Researcher: How can a small protein grip a surface where greasy side chains lie among charges and exposed backbone? The target is the bacterial UPF0102 protein H0U67_09535, and the binder is a 65-residue minibinder.

Target sequence: MSGKVLGDRGEEIAARHLEVQGWTILHRNFRVGHREIDLVVRRDEVVAFVEVKTRAGLGYGHPLEAVTRRKRREIQQVASTWLDRHGHPSDLYRFDAIAVLLPAGGPPVVEHVEDAWRVGF

Starting binder: MLSEKERLFIAKMQRAEFTFYGGPGDEDLSPEEIRRFKAQLRREIFEFVRENPSPELLPLFAFLL

The predicted pose of the binder on its target:
């Protein structure tokens, strides 16, 4: 499975996970310039900007690696644009990360880290 | 449950952090700039809490860290 096909499958699994948890998908692959957010979701008055990481097979090491500072900065810039264009004034926001493990012989494993990071940290 | 006034204030604080930290060049922020920003947020938060006492405002204290 190519890296793009793997990533697209992981994002679909993450989206389904969020929907089961009561989130509404507002955008998939929301892009500004060369940067994007994998999923933008809403539940009640909260908007979550979600980074999805997908691993095939057994996966190595830590189930969920921290989103790098560079990637966090990129996501934050796109999220700011999303809020300016689509957000409501009273929306509260947060940044989440979802790891999707696709083992060869079993169901997907999903790890969802809510409030995975905060702006300025 | 947060009132609309409380949500708007918390959202305002989140947007202030976005403006201060989230733009290009946030690694160029000096310790003095960060200190002044946090002092301004602290004043606004304590003034809001003083005027609007509520146990639901605990999330505002995250901005003071």

Modeller: The binder lays its first helix across target Leu83, Leu92 and Tyr93, while an acidic loop meets target Arg73. All structures and binding effects here are computed predictions, not laboratory measurements. Each variant is compared with the parent sequence, the best design so far.

Researcher: Tell me if tyrosine in place of Ile10, with leucine in place of Gln14, compromises binding.

Modeller: Yes, predicted binding suffers severely. In the parent sequence, Ile10 rests on target Leu92 and Gln14 hydrogen-bonds to the backbone of target Tyr93. Leucine's side chain cannot make that bond, a possible cause, but the variant has no reliable pose to inspect.

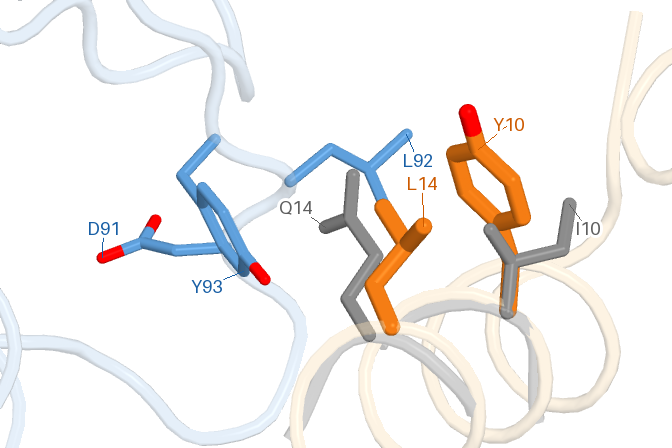
Tyrosine in place of Ile10 and leucine in place of Gln14, overlaid on the parent's pose by target Leu92 and Tyr93, with old side chains gray, new ones orange and target residues blue. Each close-up shows one of several predicted models, with close polar atoms joined by dashes; only those that persist from model to model count as bonds in the text.

Researcher: I'm tempted to drop isoleucine in place of Phe18, with glutamate in place of Asp28. Would I miss a better binder?

Modeller: Yes, it is predicted to bind better and becomes the parent sequence. Ile18 keeps phenylalanine's contacts with target Ala79, Ser80, Leu83, Tyr93 and Phe95, giving up Gln76 and Val119. Glu28 grazes target Arg69 and Arg73, whereas aspartate has no steady partner. A compact hydrophobe may suit the patch, though neither substitution is tested alone.

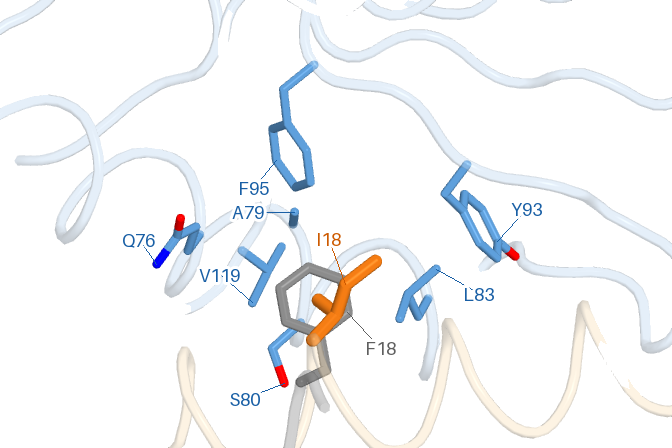
Isoleucine in place of Phe18, among target Ala79, Leu83, Tyr93 and Phe95.

Researcher: Would tyrosine in place of Gly22, with isoleucine in place of Leu65, bind less well than the parent sequence?

Modeller: Yes, far less well in the prediction. Gly22 sits just against target Gln76, Gln77 and Ser80, and Leu65 brushes target Phe121. The variant cannot be placed with confidence, so crowding by the tyrosine ring is only an inference.

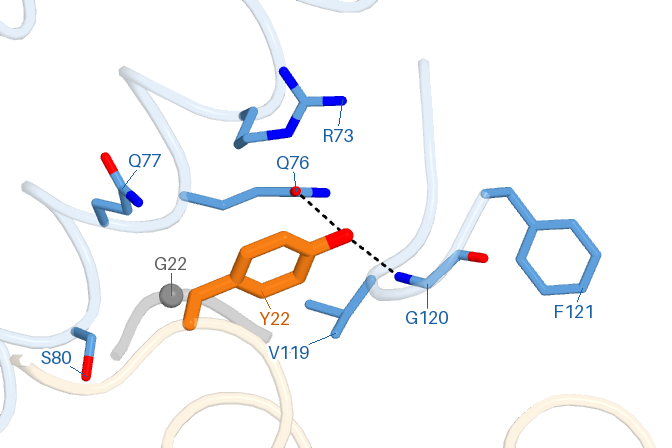
Tyrosine in place of Gly22, with target Gln76, Gln77 and Ser80.

Researcher: Describe the consequence of tryptophan in place of Leu8 and methionine in place of Ile10.

Modeller: Decline, as modelled. Leu8 lies against target Ser90, whereas tryptophan only skims Pro89. Methionine retains the contact with target Leu92, but binder Arg15 comes away from target Leu83. The lost packing may account for it.

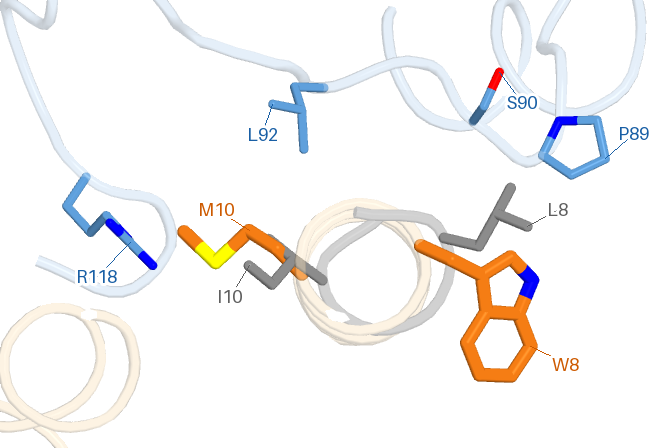
Tryptophan in place of Leu8 and methionine in place of Ile10, near target Pro89, Ser90 and Leu92.

Researcher: Does serine in place of Leu8, with arginine in place of Glu28, compromise binding?

Modeller: Yes, computed binding weakens. Serine trades packing on target Ser90 for a faint touch, and Arg28 loses glutamate's slight contact with target Arg69 and Arg73, perhaps through charge repulsion. Binder Arg7 also loses its salt bridge to target Glu45.

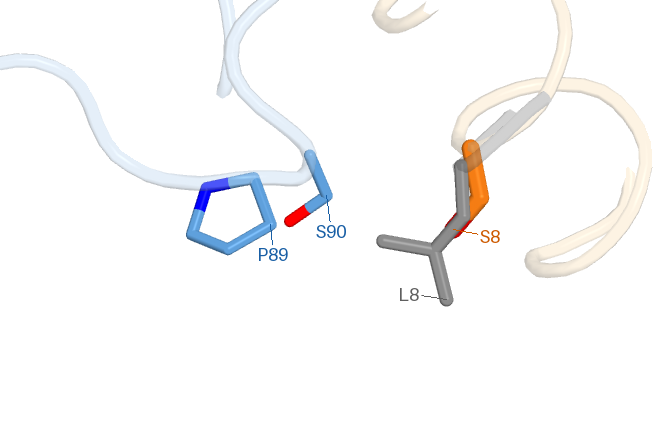
Serine in place of Leu8, beside target Pro89 and Ser90.

Researcher: Would dropping valine in place of Ile10, with arginine in place of Gly23, mean missing a better binder?

Modeller: Yes, predicted binding improves, and both carry forward. Valine covers target Leu92 as isoleucine does. Gly23 scarcely reaches target Gln77, while Arg23 hydrogen-bonds to it through its own backbone. Any benefit there may come from loop shape more than charge.

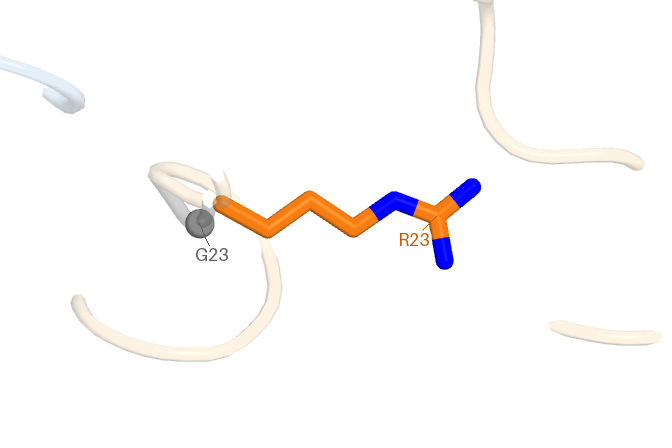
Arginine in place of Gly23, with no target residue near enough to draw.

Researcher: Would glutamate in place of Leu8 and lysine in place of Val10 bind less well?

Modeller: No, about as well by prediction, so the parent sequence stays. Glu8 gives up leucine's contacts with target Pro89 and Ser90, suggesting they are dispensable. Lys10 still lies on target Leu92, probably using the hydrocarbon part of its side chain.

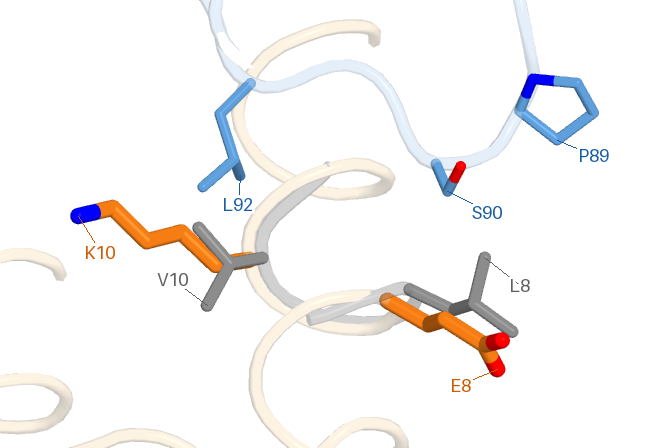
Glutamate in place of Leu8 and lysine in place of Val10, with target Pro89, Ser90 and Leu92.

Researcher: Sum up methionine in place of Arg15 and glutamine in place of Asp26.

Modeller: A steep predicted decline. Arg15 packs against target Leu83 and Pro89 and hydrogen-bonds to the latter's backbone; methionine merely brushes them. Asp26, now salt-bridged to target Arg35, gives way to a neutral residue whose backbone bonds to target Arg73. Either lost polar anchor could be responsible.

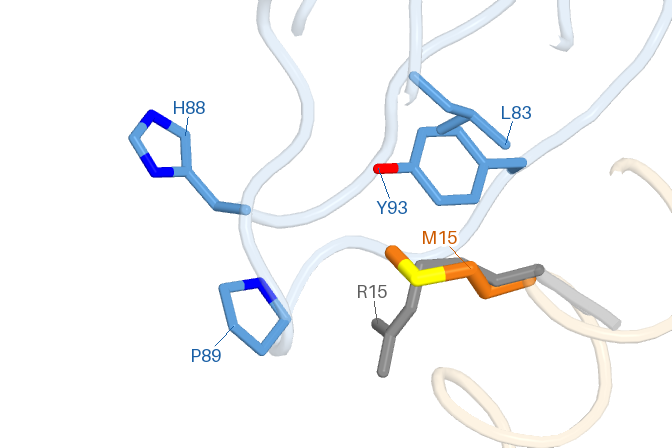
Methionine in place of Arg15, by target Leu83, His88, Pro89 and Tyr93.

Researcher: Tell me if arginine in place of Thr19, with tyrosine in place of Phe63, compromises binding.

Modeller: It doesn't; modelled binding strengthens, and this becomes the parent sequence. Thr19 hardly meets target Ser80, but the longer arginine lies along target Leu83 and pairs its charge with Asp84. Tyr63 keeps phenylalanine's contact with target Phe121 and adds Arg118. Both plausibly contribute.

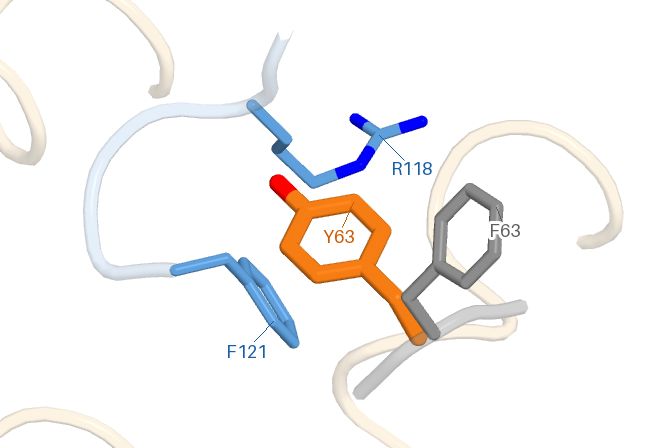
Tyrosine in place of Phe63, beside target Arg118 and Phe121.

Researcher: I'm tempted to drop glutamine in place of Glu17, with threonine in place of Ile18. Would I lose a better binder?

Modeller: No, drop it; expected binding falls sharply. Either residue at binder position 17 just grazes target Val119. Threonine hydrogen-bonds to target Tyr93 and meets Gln76, but forfeits isoleucine's packing around target Leu83 and Phe95. A hydrogen bond seems poor compensation for that nonpolar cover.

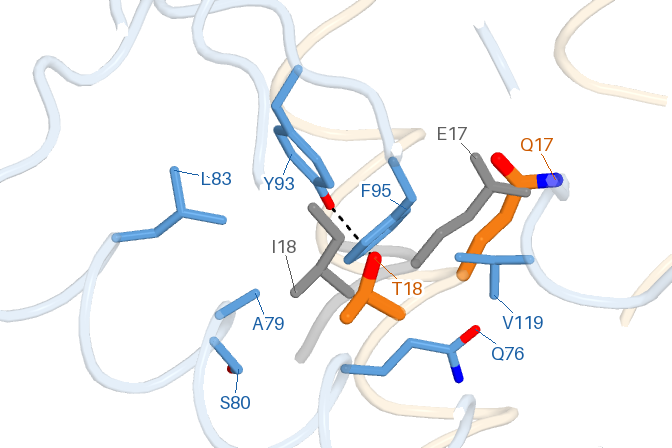
Glutamine in place of Glu17 and threonine in place of Ile18, with target Gln76, Leu83, Tyr93, Phe95 and Val119.

Researcher: Would threonine in place of Arg7, with aspartate in place of Glu28, bind less well?

Modeller: No, computed binding is similar, and neither is kept. Thr7 retains arginine's contact with target Leu92 but not Glu45. Asp28 turns a glancing contact with target Arg73 into a salt bridge. These changes may cancel, or both may matter little.

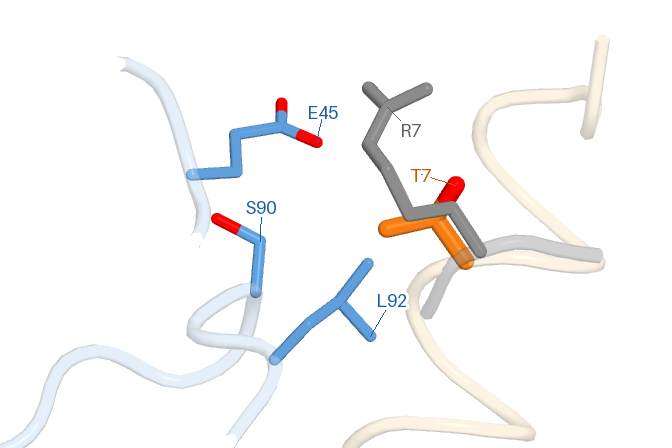
Threonine in place of Arg7, near target Glu45, Ser90 and Leu92.

Researcher: What is the effect of serine in place of Arg7 and histidine in place of Tyr63?

Modeller: Negligible, by prediction, so the parent sequence stands. Serine leaves target Glu45 and only skims Leu92, suggesting binder Arg7 is not essential. Histidine's ring preserves tyrosine's contacts with target Arg118 and Phe121.

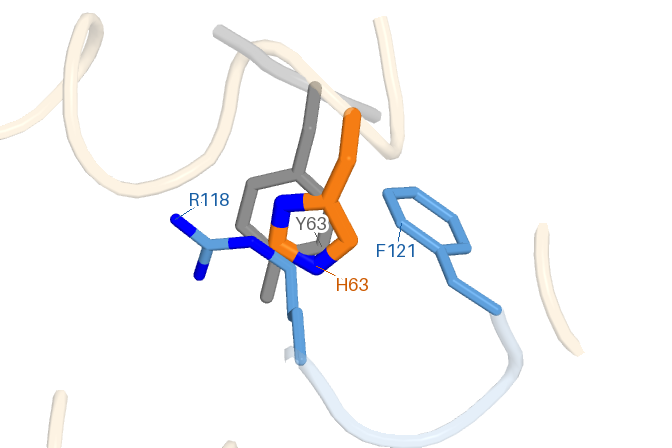
Histidine in place of Tyr63, beside target Arg118 and Phe121.

Researcher: Tell me whether serine in place of Gly22 and histidine in place of Arg23 compromise binding.

Modeller: Yes, predicted binding is weaker. Serine engages more than glycine, bonding to the backbone of target Gln76 and packing on Gln77. However, His23 loses the backbone bond to target Gln77, and binder Ile18 loses target Ala79. Even a small side chain at position 22 may displace its neighbours.

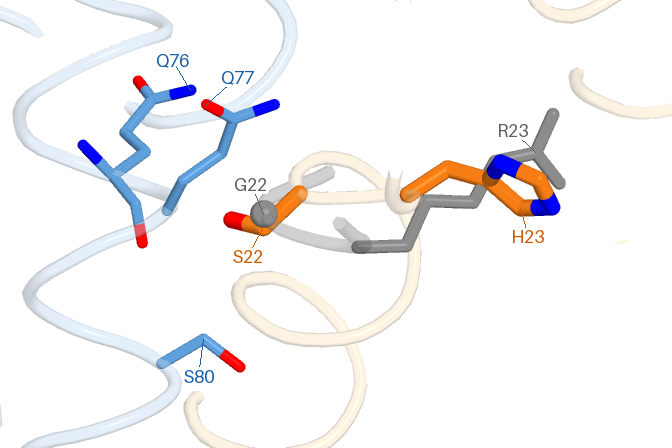
Serine in place of Gly22 and histidine in place of Arg23, by target Gln76, Gln77 and Ser80.

Researcher: If I drop glutamine in place of both Leu8 and Glu17, do I miss a better binder?

Modeller: No, modelled binding is about the same, and the parent sequence stays. Gln8 sits more loosely on target Ser90, while Gln17 settles closer to target Val119. Tolerance of Gln17 here points to Thr18 as the likelier liability in their earlier pairing.

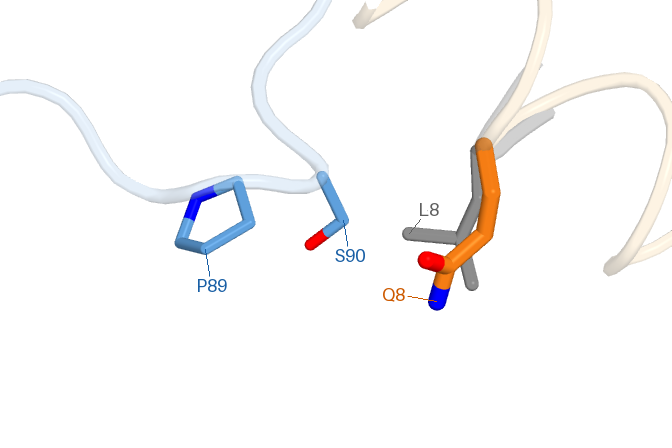
Glutamine in place of Leu8, near target Pro89 and Ser90.

Researcher: Would glutamine in place of Leu8 bind less well when paired with tryptophan in place of Tyr63?

Modeller: Yes, less well in the prediction. Gln8 keeps leucine's packing on target Ser90 and adds a hydrogen bond, but Trp63 loses target Phe121 while retaining Arg118. Since Gln8 is tolerated in the previous variant, the bulkier ring is the likelier cause.

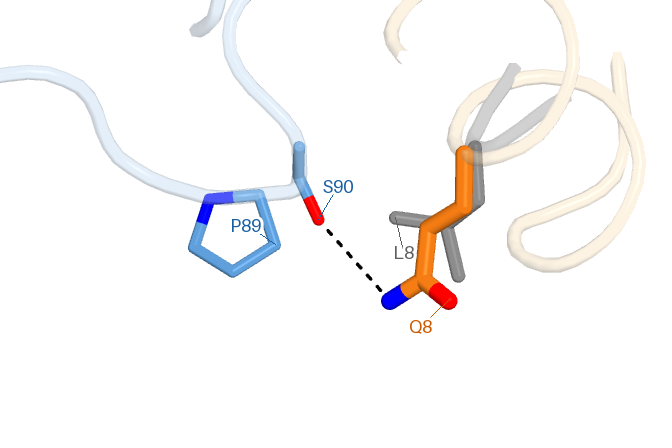
Glutamine in place of Leu8, with target Pro89 and Ser90.

Researcher: Briefly describe the consequence of isoleucine in place of Gln14 and glutamate in place of Ile18.

Modeller: A large computed decline, with no dependable pose. Isoleucine cannot reproduce glutamine's side-chain bond to the backbone of target Tyr93, and glutamate would put a charge where Ile18 covers target Leu83 and Phe95. Either could plausibly disrupt the interface.

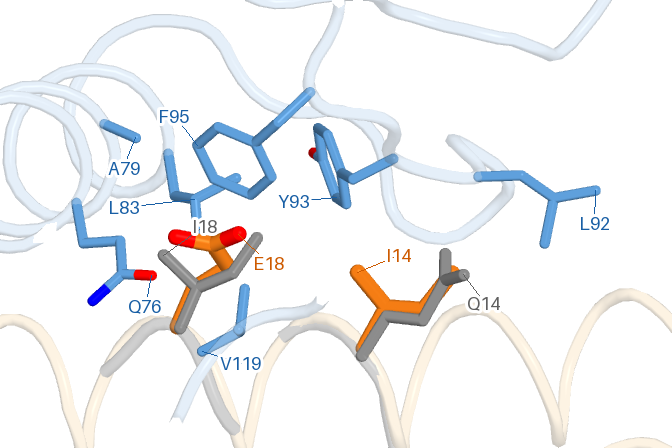
Isoleucine in place of Gln14 and glutamate in place of Ile18, overlaid on the parent's pose by target Leu83, Leu92, Tyr93 and Phe95.

Researcher: Which design comes out best overall?

Modeller: The one carrying Val10, Ile18, Arg19, Arg23, Glu28 and Tyr63. It is predicted to bind far better than the start, with a confidently modelled interface.

Its sequence: MLSEKERLFVAKMQRAEIRFYGRPGDEELSPEEIRRFKAQLRREIFEFVRENPSPELLPLFAYLL

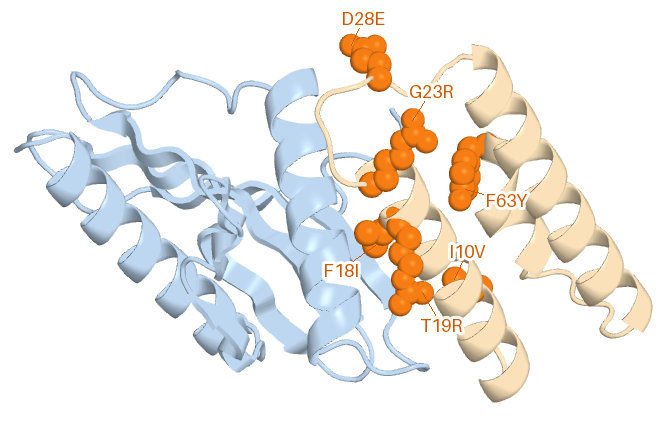
The final complex, with the target pale blue, the binder pale orange and side chains that differ from the start as orange spheres.

Researcher: What does this target want from a binder?

Modeller: The substitutions come in pairs, so individual preferences are inferred. Along the binder's first helix, the predictions favor a compact hydrophobe at 18 against target Leu83, Tyr93 and Phe95. Around it, they favor Gln14 and Arg15 bonding to the target's backbone, and Arg19 reaching target Asp84. In the loop, they favor Arg23, whose backbone meets target Gln77, and an acid at 26 for target Arg35. At binder position 63, they favor a ring such as tyrosine or histidine spanning target Arg118 and Phe121.

Binder positions 7, 8, 10 and 17 appear more forgiving, and either acid serves at 28. The predictions argue against hydrophobic replacements at 14 or 15, polar residues at 18, a side chain at 22, a neutral residue at 26 and tryptophan at 63.